# Fitting an antibody to valyl-tRNA synthetase

This site on an actinomycete valyl-tRNA synthetase poses a mixed chemical problem: its helices and loops place nonpolar side chains among lysines, arginines and histidines. A binder has to cover the oily surface without stranding polar groups away from water.

Target sequence: MSFQAYLDTIEEKTGLTPRQLIEIAQSRGYDDASVKAGVILDWLKADYGLGRGHGMALVHVIKRGPQIDAKHVGTTGSHSDESDVLWLDGKATKPA

Starting antibody Fv: VH: QVELVQSGAEVKKPGESLKISCKGSGYLSDFTAIGWVRQAPGKGLEWMGEILPGYDVIEYSPSFQGQVTISADKSISTAYLQWSSLKASDTAMYYCARYNLFIPAYQYWGQGTLVTVSS VL: DIALTQPASVSGSPGQSITISCTGTSSDVLADLDVSWYQQHPGKAPKLMIYEDSKRPSGVSNRFSGSKSGNTASLTISGLQAEDEADYYCSSFDDDLDVFVFGGGTKLTVL

Predicted starting complex, target first:
Amino acid sequence: MSFQAYLDTIEEKTGLTPRQLIEIAQSRGYDDASVKAGVILDWLKADYGLGRGHGMALVHVIKRGPQIDAKHVGTTGSHSDESDVLWLDGKATKPA
Amino acid sequence: QVELVQSGAEVKKPGESLKISCKGSGYLSDFTAIGWVRQAPGKGLEWMGEILPGYDVIEYSPSFQGQVTISADKSISTAYLQWSSLKASDTAMYYCARYNLFIPAYQYWGQGTLVTVSS
Amino acid sequence: DIALTQPASVSGSPGQSITISCTGTSSDVLADLDVSWYQQHPGKAPKLMIYEDSKRPSGVSNRFSGSKSGNTASLTISGLQAEDEADYYCSSFDDDLDVFVFGGGTKLTVL
Repeated sequence: MSFQAYLDTIEEKTGLTPRQLIEIAQSRGYDDASVKAGVILDWLKADYGLGRGHGMALVHVIKRGPQIDAKHVGTTGSHSDESDVLWLDGKATKPA
Repeated sequence: QVELVQSGAEVKKPGESLKISCKGSGYLSDFTAIGWVRQAPGKGLEWMGEILPGYDVIEYSPSFQGQVTISADKSISTAYLQWSSLKASDTAMYYCARYNLFIPAYQYWGQGTLVTVSS
Repeated sequence: DIALTQPASVSGSPGQSITISCTGTSSDVLADLDVSWYQQHPGKAPKLMIYEDSKRPSGVSNRFSGSKSGNTASLTISGLQAEDEADYYCSSFDDDLDVFVFGGGTKLTVL
């Protein structure tokens, strides 16, 4: 499953776009570097029913933005997304 | 190529502490998970828990919560499994394994660390 | 809580096809979850044979195929060979419960 597919599934499960969830996280101060990922994951599970896999996709974007820049070294394993930039504004508005 | 190299076999007595290691080759991405799997003699595989070193996120199986400590040192690409007080029932083979968070299947496995706990 | 049930053992003769089942203990629990299959020879680490229900990692023979229908996943080994004699485990990750689970394992004997 691609990284973008995880974000799309989050929208299906929650009814909110990734950008809307990120804005809510920012209003709670979760974009602060001192906030641990586990705190954000607990919030996402409690309020939106998201598990660790989907929750970590959001945590990554909250902490590091929509650019996909982390790769496996020495493996064929990388994300299978067609773009290096994640789409946050909802499935209905996705380009192409 | 990804390789996971585990620390050597251990022979311990009940009540002793132990920390075993799993060192990965190559770069660990933010989406890398390192898991620990127990296999008692003649038994099946049991998932103990995992760590995502890039975010310091740890998850334990309910069966192992409070029984072990999982940790990592991402600067040396190493994950750890630790007991504060071993029991004879901790005698088992312990594997570390690795997967990418978006493909939750353990593609890379360590060679195993045999832990024997006996009087 | 998710549990995966496998037969304790299966057997087949060289050249035959065999199928190993993996069933969730609750109705339809596997329908929405990806299933993986691992092979383990005695004294060796497990090896990933199938992921995402039916995909093979690089280097895994096309004699191994996976499928899933409803709450049951299946591993099929065609052209059975002596080296296929091993233990086989299904597994799944339940993102909603944050649980990675292995089935109890199936011992394959090649007669």

All structures and outcomes here are computed rather than measured, so real binding may differ. Antibody residues are marked HC (heavy chain) or LC (light chain) and numbered sequentially along each chain; unmarked residues belong to the target. The parent is the best design so far.

## Round 1

With HC Tyr27Leu, would the antibody hold the target more firmly?

No, it is predicted to hold about as firmly, so the parent stays. The tyrosine only grazes Lys71 and the leucine finds no lasting partner, suggesting that the ring contributes little here.

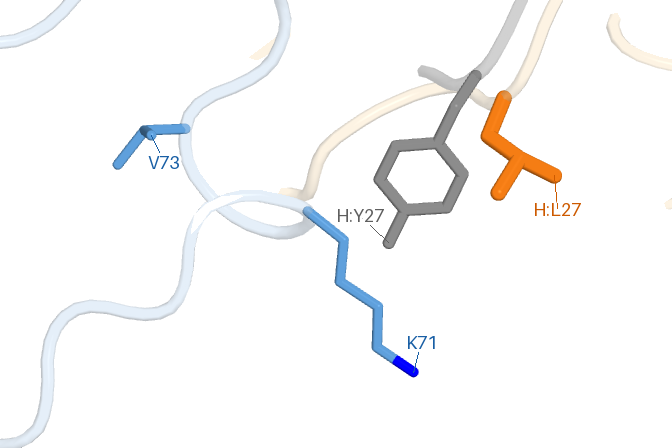
HC Tyr27Leu near Lys71 and Val73, with the old side chain gray, the new one orange and target residues blue. Each close-up shows one of several predicted models, with close polar atoms joined by dashes; the text follows the consensus of the predictions, so the two can differ.

## Round 2

Which binds more strongly, HC Phe31Leu or the parent?

The variant is predicted to be stronger and becomes the parent. Phenylalanine lies against Phe3 and His60, whereas leucine keeps only His60. The contacts do not explain the gain, though a smaller nonpolar side chain may fit more comfortably.

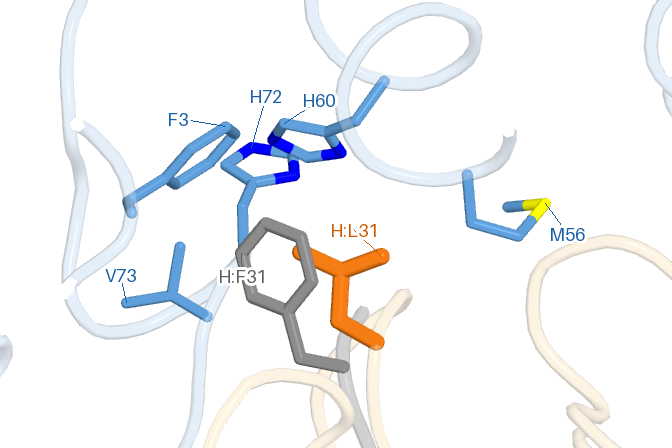
HC Phe31Leu among target Phe3, Met56 and His60.

## Round 3

How does HC Leu31Ser with LC Glu52Ser/Asp98Glu fare against the parent?

It fares worse in the model and is dropped. HC Ser31 gives up His60, and LC Ser52 loses the hydrogen bond to the Met1 backbone. LC Glu98 forms a salt bridge with Lys45 instead of Arg52 and releases the Arg52 backbone. Any of these losses could be responsible.

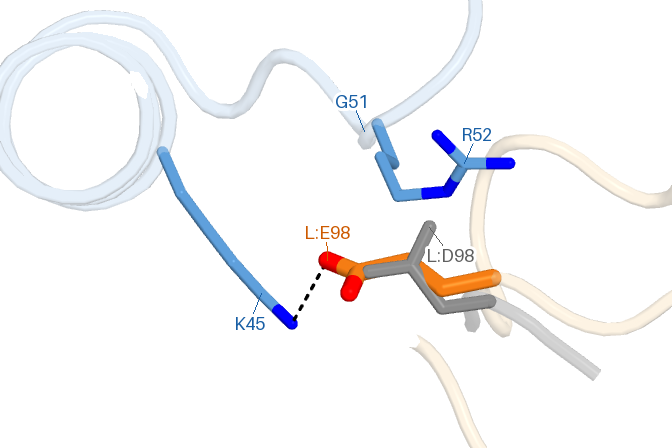
LC Asp98Glu beside target Lys45 and Arg52.

## Round 4

What is the expected effect of HC Ser29Gly/Ala33Tyr/Asn100Glu?

It is expected to enhance binding, and all three replacements carry forward. HC Gly29 loosens a contact with His72, HC Tyr33 newly brushes Arg52 and Met56, and HC Glu100 settles against Val73, which asparagine only skimmed. Extra negative charge may suit this basic surface, but the credit cannot be divided.

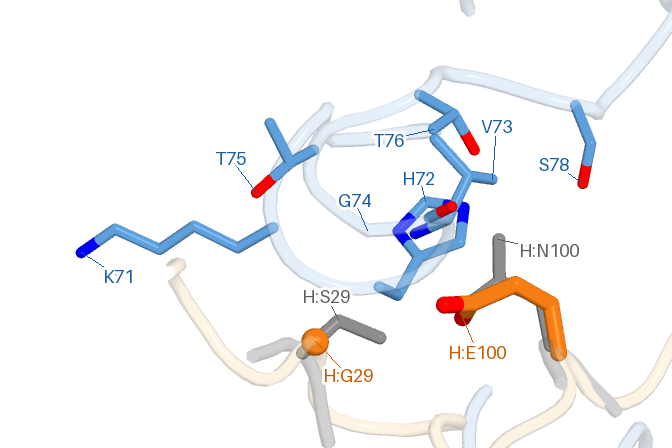
HC Ser29Gly/Asn100Glu near target His72, Val73 and Gly74.

## Round 5

Does HC Glu50Gln/Tyr55Val/Val57Phe lose affinity?

Yes, predicted affinity falls sharply, and the parent stays. Neutral HC Gln50 loses the salt bridge to Arg52. HC Val55 retains Ala37 but abandons Met56, Lys63 and the hydrogen bond to His60. HC Phe57 spreads beyond Leu41 to Gly38, Arg52 and Met56, evidently without compensating.

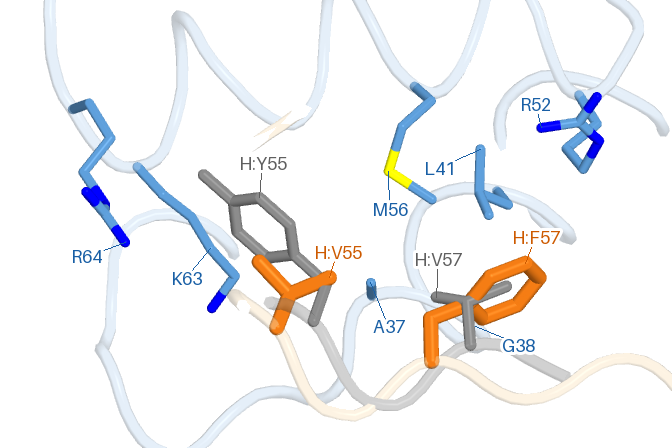
HC Tyr55Val/Val57Phe near target Ala37, Leu41 and Met56.

## Round 6

Would HC Tyr99Lys/Glu100Asp/Leu101Glu give a firmer hold?

No, the modelled hold is weaker, and the variant is dropped. HC Leu101 nestles among Tyr6, Gly53, Met56 and Ala57; glutamate loses them all, probably because burying a charge there is costly. HC Asp100 loosens from Val73, and HC Lys99 loses a faint touch on Arg52.

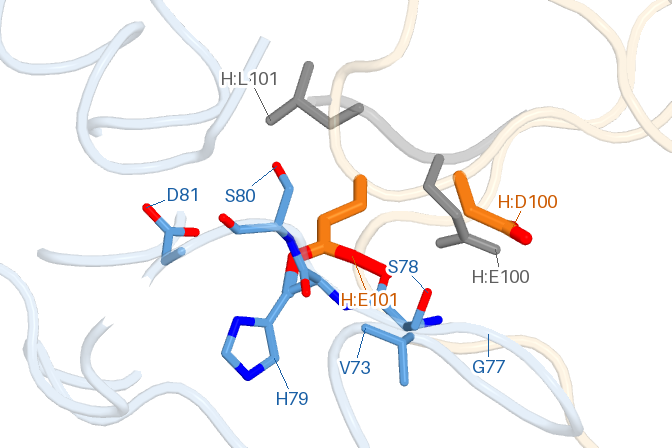
HC Glu100Asp/Leu101Glu near target Val73, Gly77 and Ser78, with the parent overlaid on the new pose.

## Round 7

How does HC Leu101Met/Ile103Val with LC Glu52Asp rank against the parent?

The parent is predicted to bind more strongly and is kept. HC Met101 retains only Met56, hinting that shape matters as well as oiliness. The shorter LC Asp52 loses the Met1 hydrogen bond, while HC Val103 picks up Thr76.

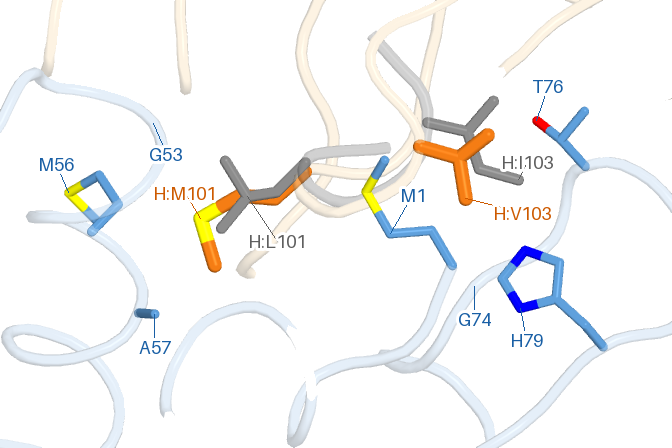
HC Leu101Met/Ile103Val near target Met56, Ala57 and Thr76.

## Round 8

How does HC Tyr27Pro/Arg98Trp/Leu101Asn fare?

It is computed to fare worse and is set aside. HC Pro27 loses hydrogen bonds to Lys71 and Thr75, and HC Trp98 loses light contact with Gly74 and Thr75. HC Asn101 leaves the leucine's patch for the Ser78 backbone, consistent with a polar group avoiding nonpolar surroundings.

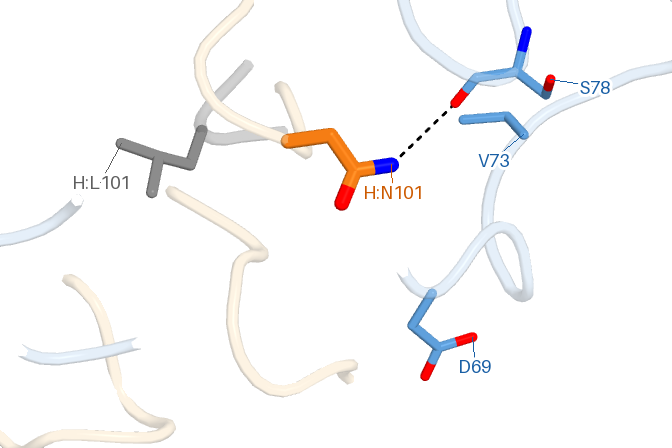
HC Leu101Asn near target Val73 and Ser78, with the parent overlaid on the new pose.

## Round 9

What should HC Glu59Gln/Phe102Ile with LC Glu52Tyr do to binding?

It is expected to diminish binding, so the parent stays. HC Ile102 keeps Phe3 and reaches His79, but loses Ser2, Tyr6, Ala57 and a backbone hydrogen bond to Met1. HC Gln59 trades the Arg52 salt bridge for a hydrogen bond, while LC Tyr52 still holds Met1. Both the lost ring and the lost charges could matter.

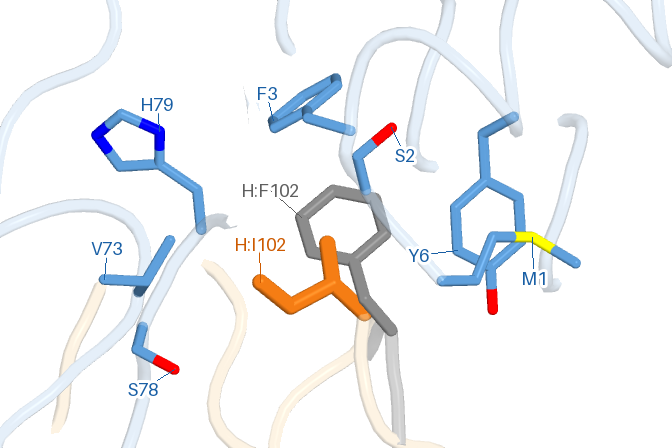
HC Phe102Ile among target Phe3, Tyr6 and His79.

## Round 10

Does HC Val57Gln cost affinity?

No, predicted affinity is about the same, and the parent is retained. Glutamine keeps the valine's contact with Leu41 and adds Ala37, so this position seems to tolerate a longer, polar side chain.

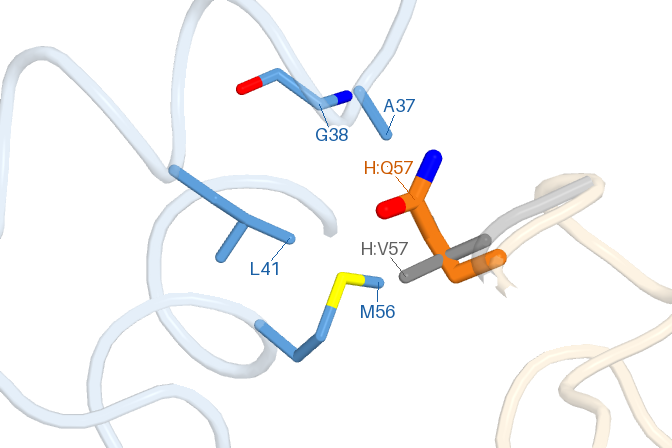
HC Val57Gln beside target Ala37 and Leu41.

## Round 11

Would the antibody grip more firmly with HC Leu31Glu/Val57Thr/Arg98Gln?

No, the predicted grip is far weaker, and the variant is dropped. HC Leu31 rests against Phe3, Met56, His60 and His72. Glutamate hydrogen-bonds to both histidines but approaches Asp69, which probably repels it. HC Thr57 only skims Leu41, HC Gln98 has no lasting partner, and the whole antibody shifts on the target.

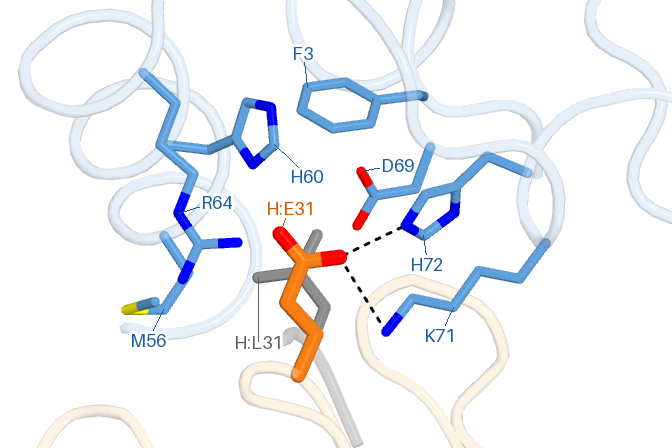
HC Leu31Glu near target His60, Asp69 and His72.

## Round 12

Which is stronger, HC Tyr27Gln/Gly29Ser/Leu52Asn or the parent?

The variant appears stronger in the model and becomes the parent. HC Gln27 gives up the hydrogen bonds to Lys71 and Thr75, and HC Asn52 eases off Met56. In exchange, HC Ser29 and HC Leu31 meet Val73, and HC Asp30 hydrogen-bonds to His72. The loop may sit better, though no replacement is tested alone.

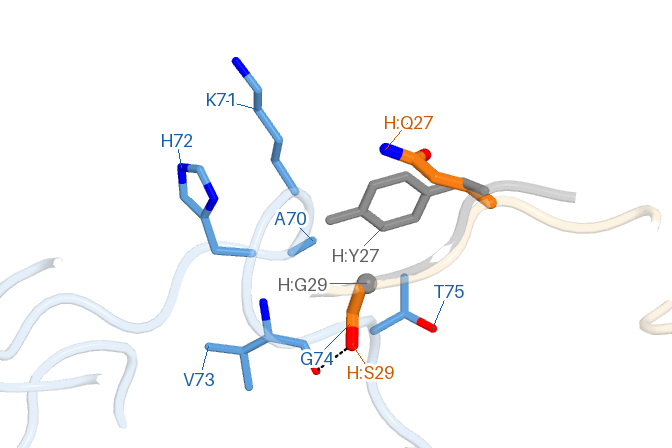
HC Tyr27Gln/Gly29Ser along target Lys71, His72 and Val73.

## Round 13

How does HC Asp30Glu/Tyr33Phe/Phe102Tyr compare with the parent?

It is predicted to fare worse and is not kept. HC Glu30 preserves the Arg64 salt bridge but loses the hydrogen bonds to His72. HC Tyr102 gains Val73 while losing Met1, Ser2 and Tyr6, and HC Phe33 leans more closely on Met56. Even an added methylene or hydroxyl may disturb a close fit.

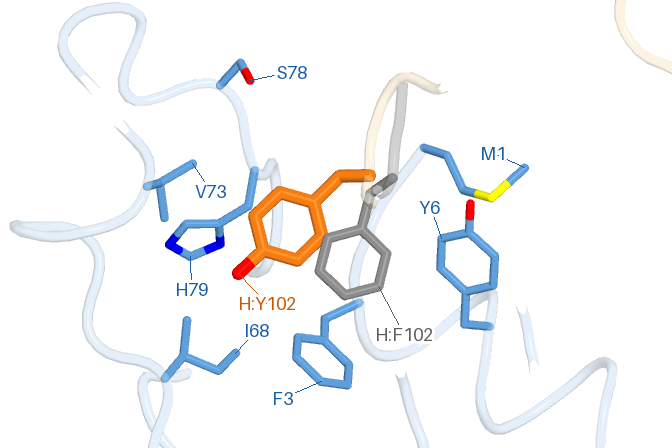
HC Phe102Tyr among target Phe3, Tyr6, Val73 and His79.

## Round 14

What effect is expected from HC Gln27Tyr/Ser29Gly/Tyr33Pro?

Binding is expected to diminish greatly, so the parent stays. HC Tyr27 regains Lys71, Gly74 and Thr75, HC Gly29 loosens from Val73, and HC Pro33 loses a faint touch on Met56. The first two residues served in the round 4 design, so suspicion falls on proline, which may distort the backbone.

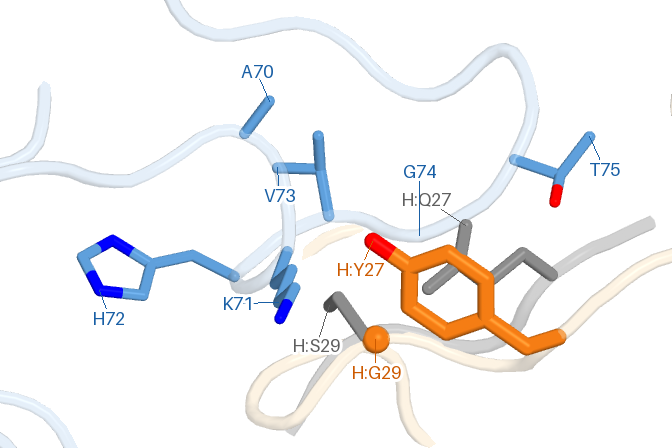
HC Gln27Tyr/Ser29Gly along target Lys71, Val73 and Thr75.

## Round 15

Does HC Tyr55Trp/Val57Leu with LC Val99Tyr lose affinity?

Yes, the computed loss is large, and the variant is dropped. HC Trp55 keeps Ala37, Met56 and Lys63 and adds Arg64, but loses the His60 hydrogen bond. HC Leu57 has the same partners as valine, and LC position 99 has no stable contact either way. As in round 5, the missing hydroxyl may contribute.

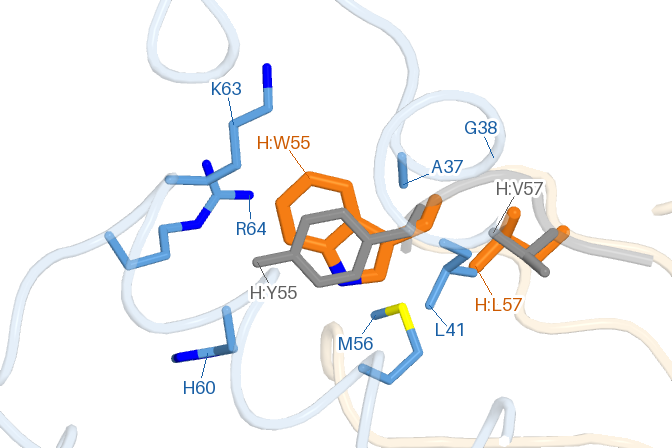
HC Tyr55Trp/Val57Leu near target Ala37, Met56 and His60.

## Round 16

Would HC Glu50Gln/Leu101Phe with LC Asp96Asn tighten the hold?

No, the modelled hold is much looser, and the parent stays. HC Phe101 exchanges Gly53 for Phe3 and loses the backbone hydrogen bond to Tyr6, while HC Asp30 releases His72. LC Asn96 still bonds to Lys45, and HC position 50 has no lasting partner before or after. Added bulk or reduced negative charge could explain the drop.

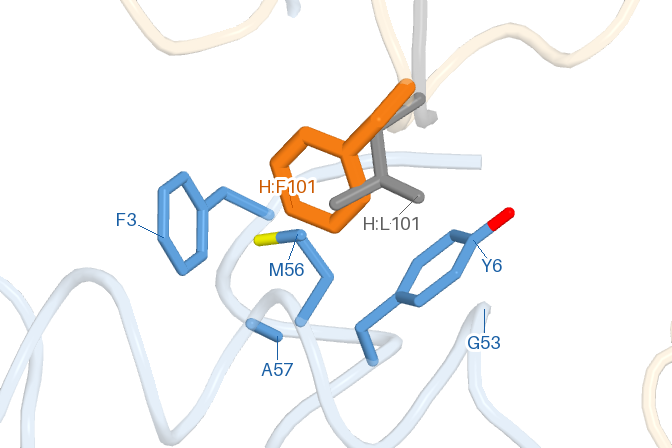
HC Leu101Phe among target Phe3, Tyr6 and Met56.

## What this target wants

The best design comes from round 12 and is predicted to bind far better than the start. It differs by HC Tyr27Gln/Phe31Leu/Ala33Tyr/Leu52Asn/Asn100Glu.

Final sequence: VH: QVELVQSGAEVKKPGESLKISCKGSGQLSDLTYIGWVRQAPGKGLEWMGEINPGYDVIEYSPSFQGQVTISADKSISTAYLQWSSLKASDTAMYYCARYELFIPAYQYWGQGTLVTVSS VL: DIALTQPASVSGSPGQSITISCTGTSSDVLADLDVSWYQQHPGKAPKLMIYEDSKRPSGVSNRFSGSKSGNTASLTISGLQAEDEADYYCSSFDDDLDVFVFGGGTKLTVL

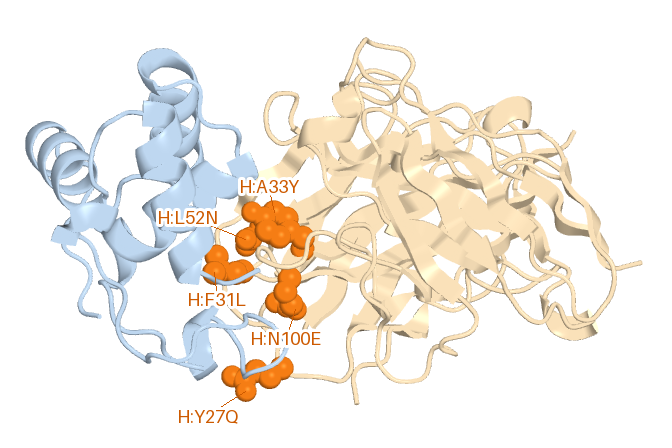
The final complex, with the target pale blue, the antibody pale orange and side chains that differ from the start as orange spheres.

The predictions favor a closely fitted nonpolar core: HC Leu31 against Met56, His60 and Val73, HC Leu101 among Tyr6, Gly53, Met56 and Ala57, and HC Phe102 against Phe3 and Tyr6. HC position 57, beside Leu41, accepts valine or glutamine.

Around that core they favor well-placed polar groups. HC Tyr55 hydrogen-bonds to His60, HC Asp30 engages Arg64 and His72, and LC Glu52 reaches the Met1 backbone. LC Asp98 pairs with Lys45 and Arg52, while LC Asp95, never varied, holds the backbone of Gly51, Gly53 and His54.

The cautions are less certain because they rest on combined replacements. The predictions argue against polar residues at HC 31 or HC 101, proline at HC 33, reshaping HC Tyr55, HC Leu101 or HC Phe102, and neutralizing the acids near Lys45 and Arg52.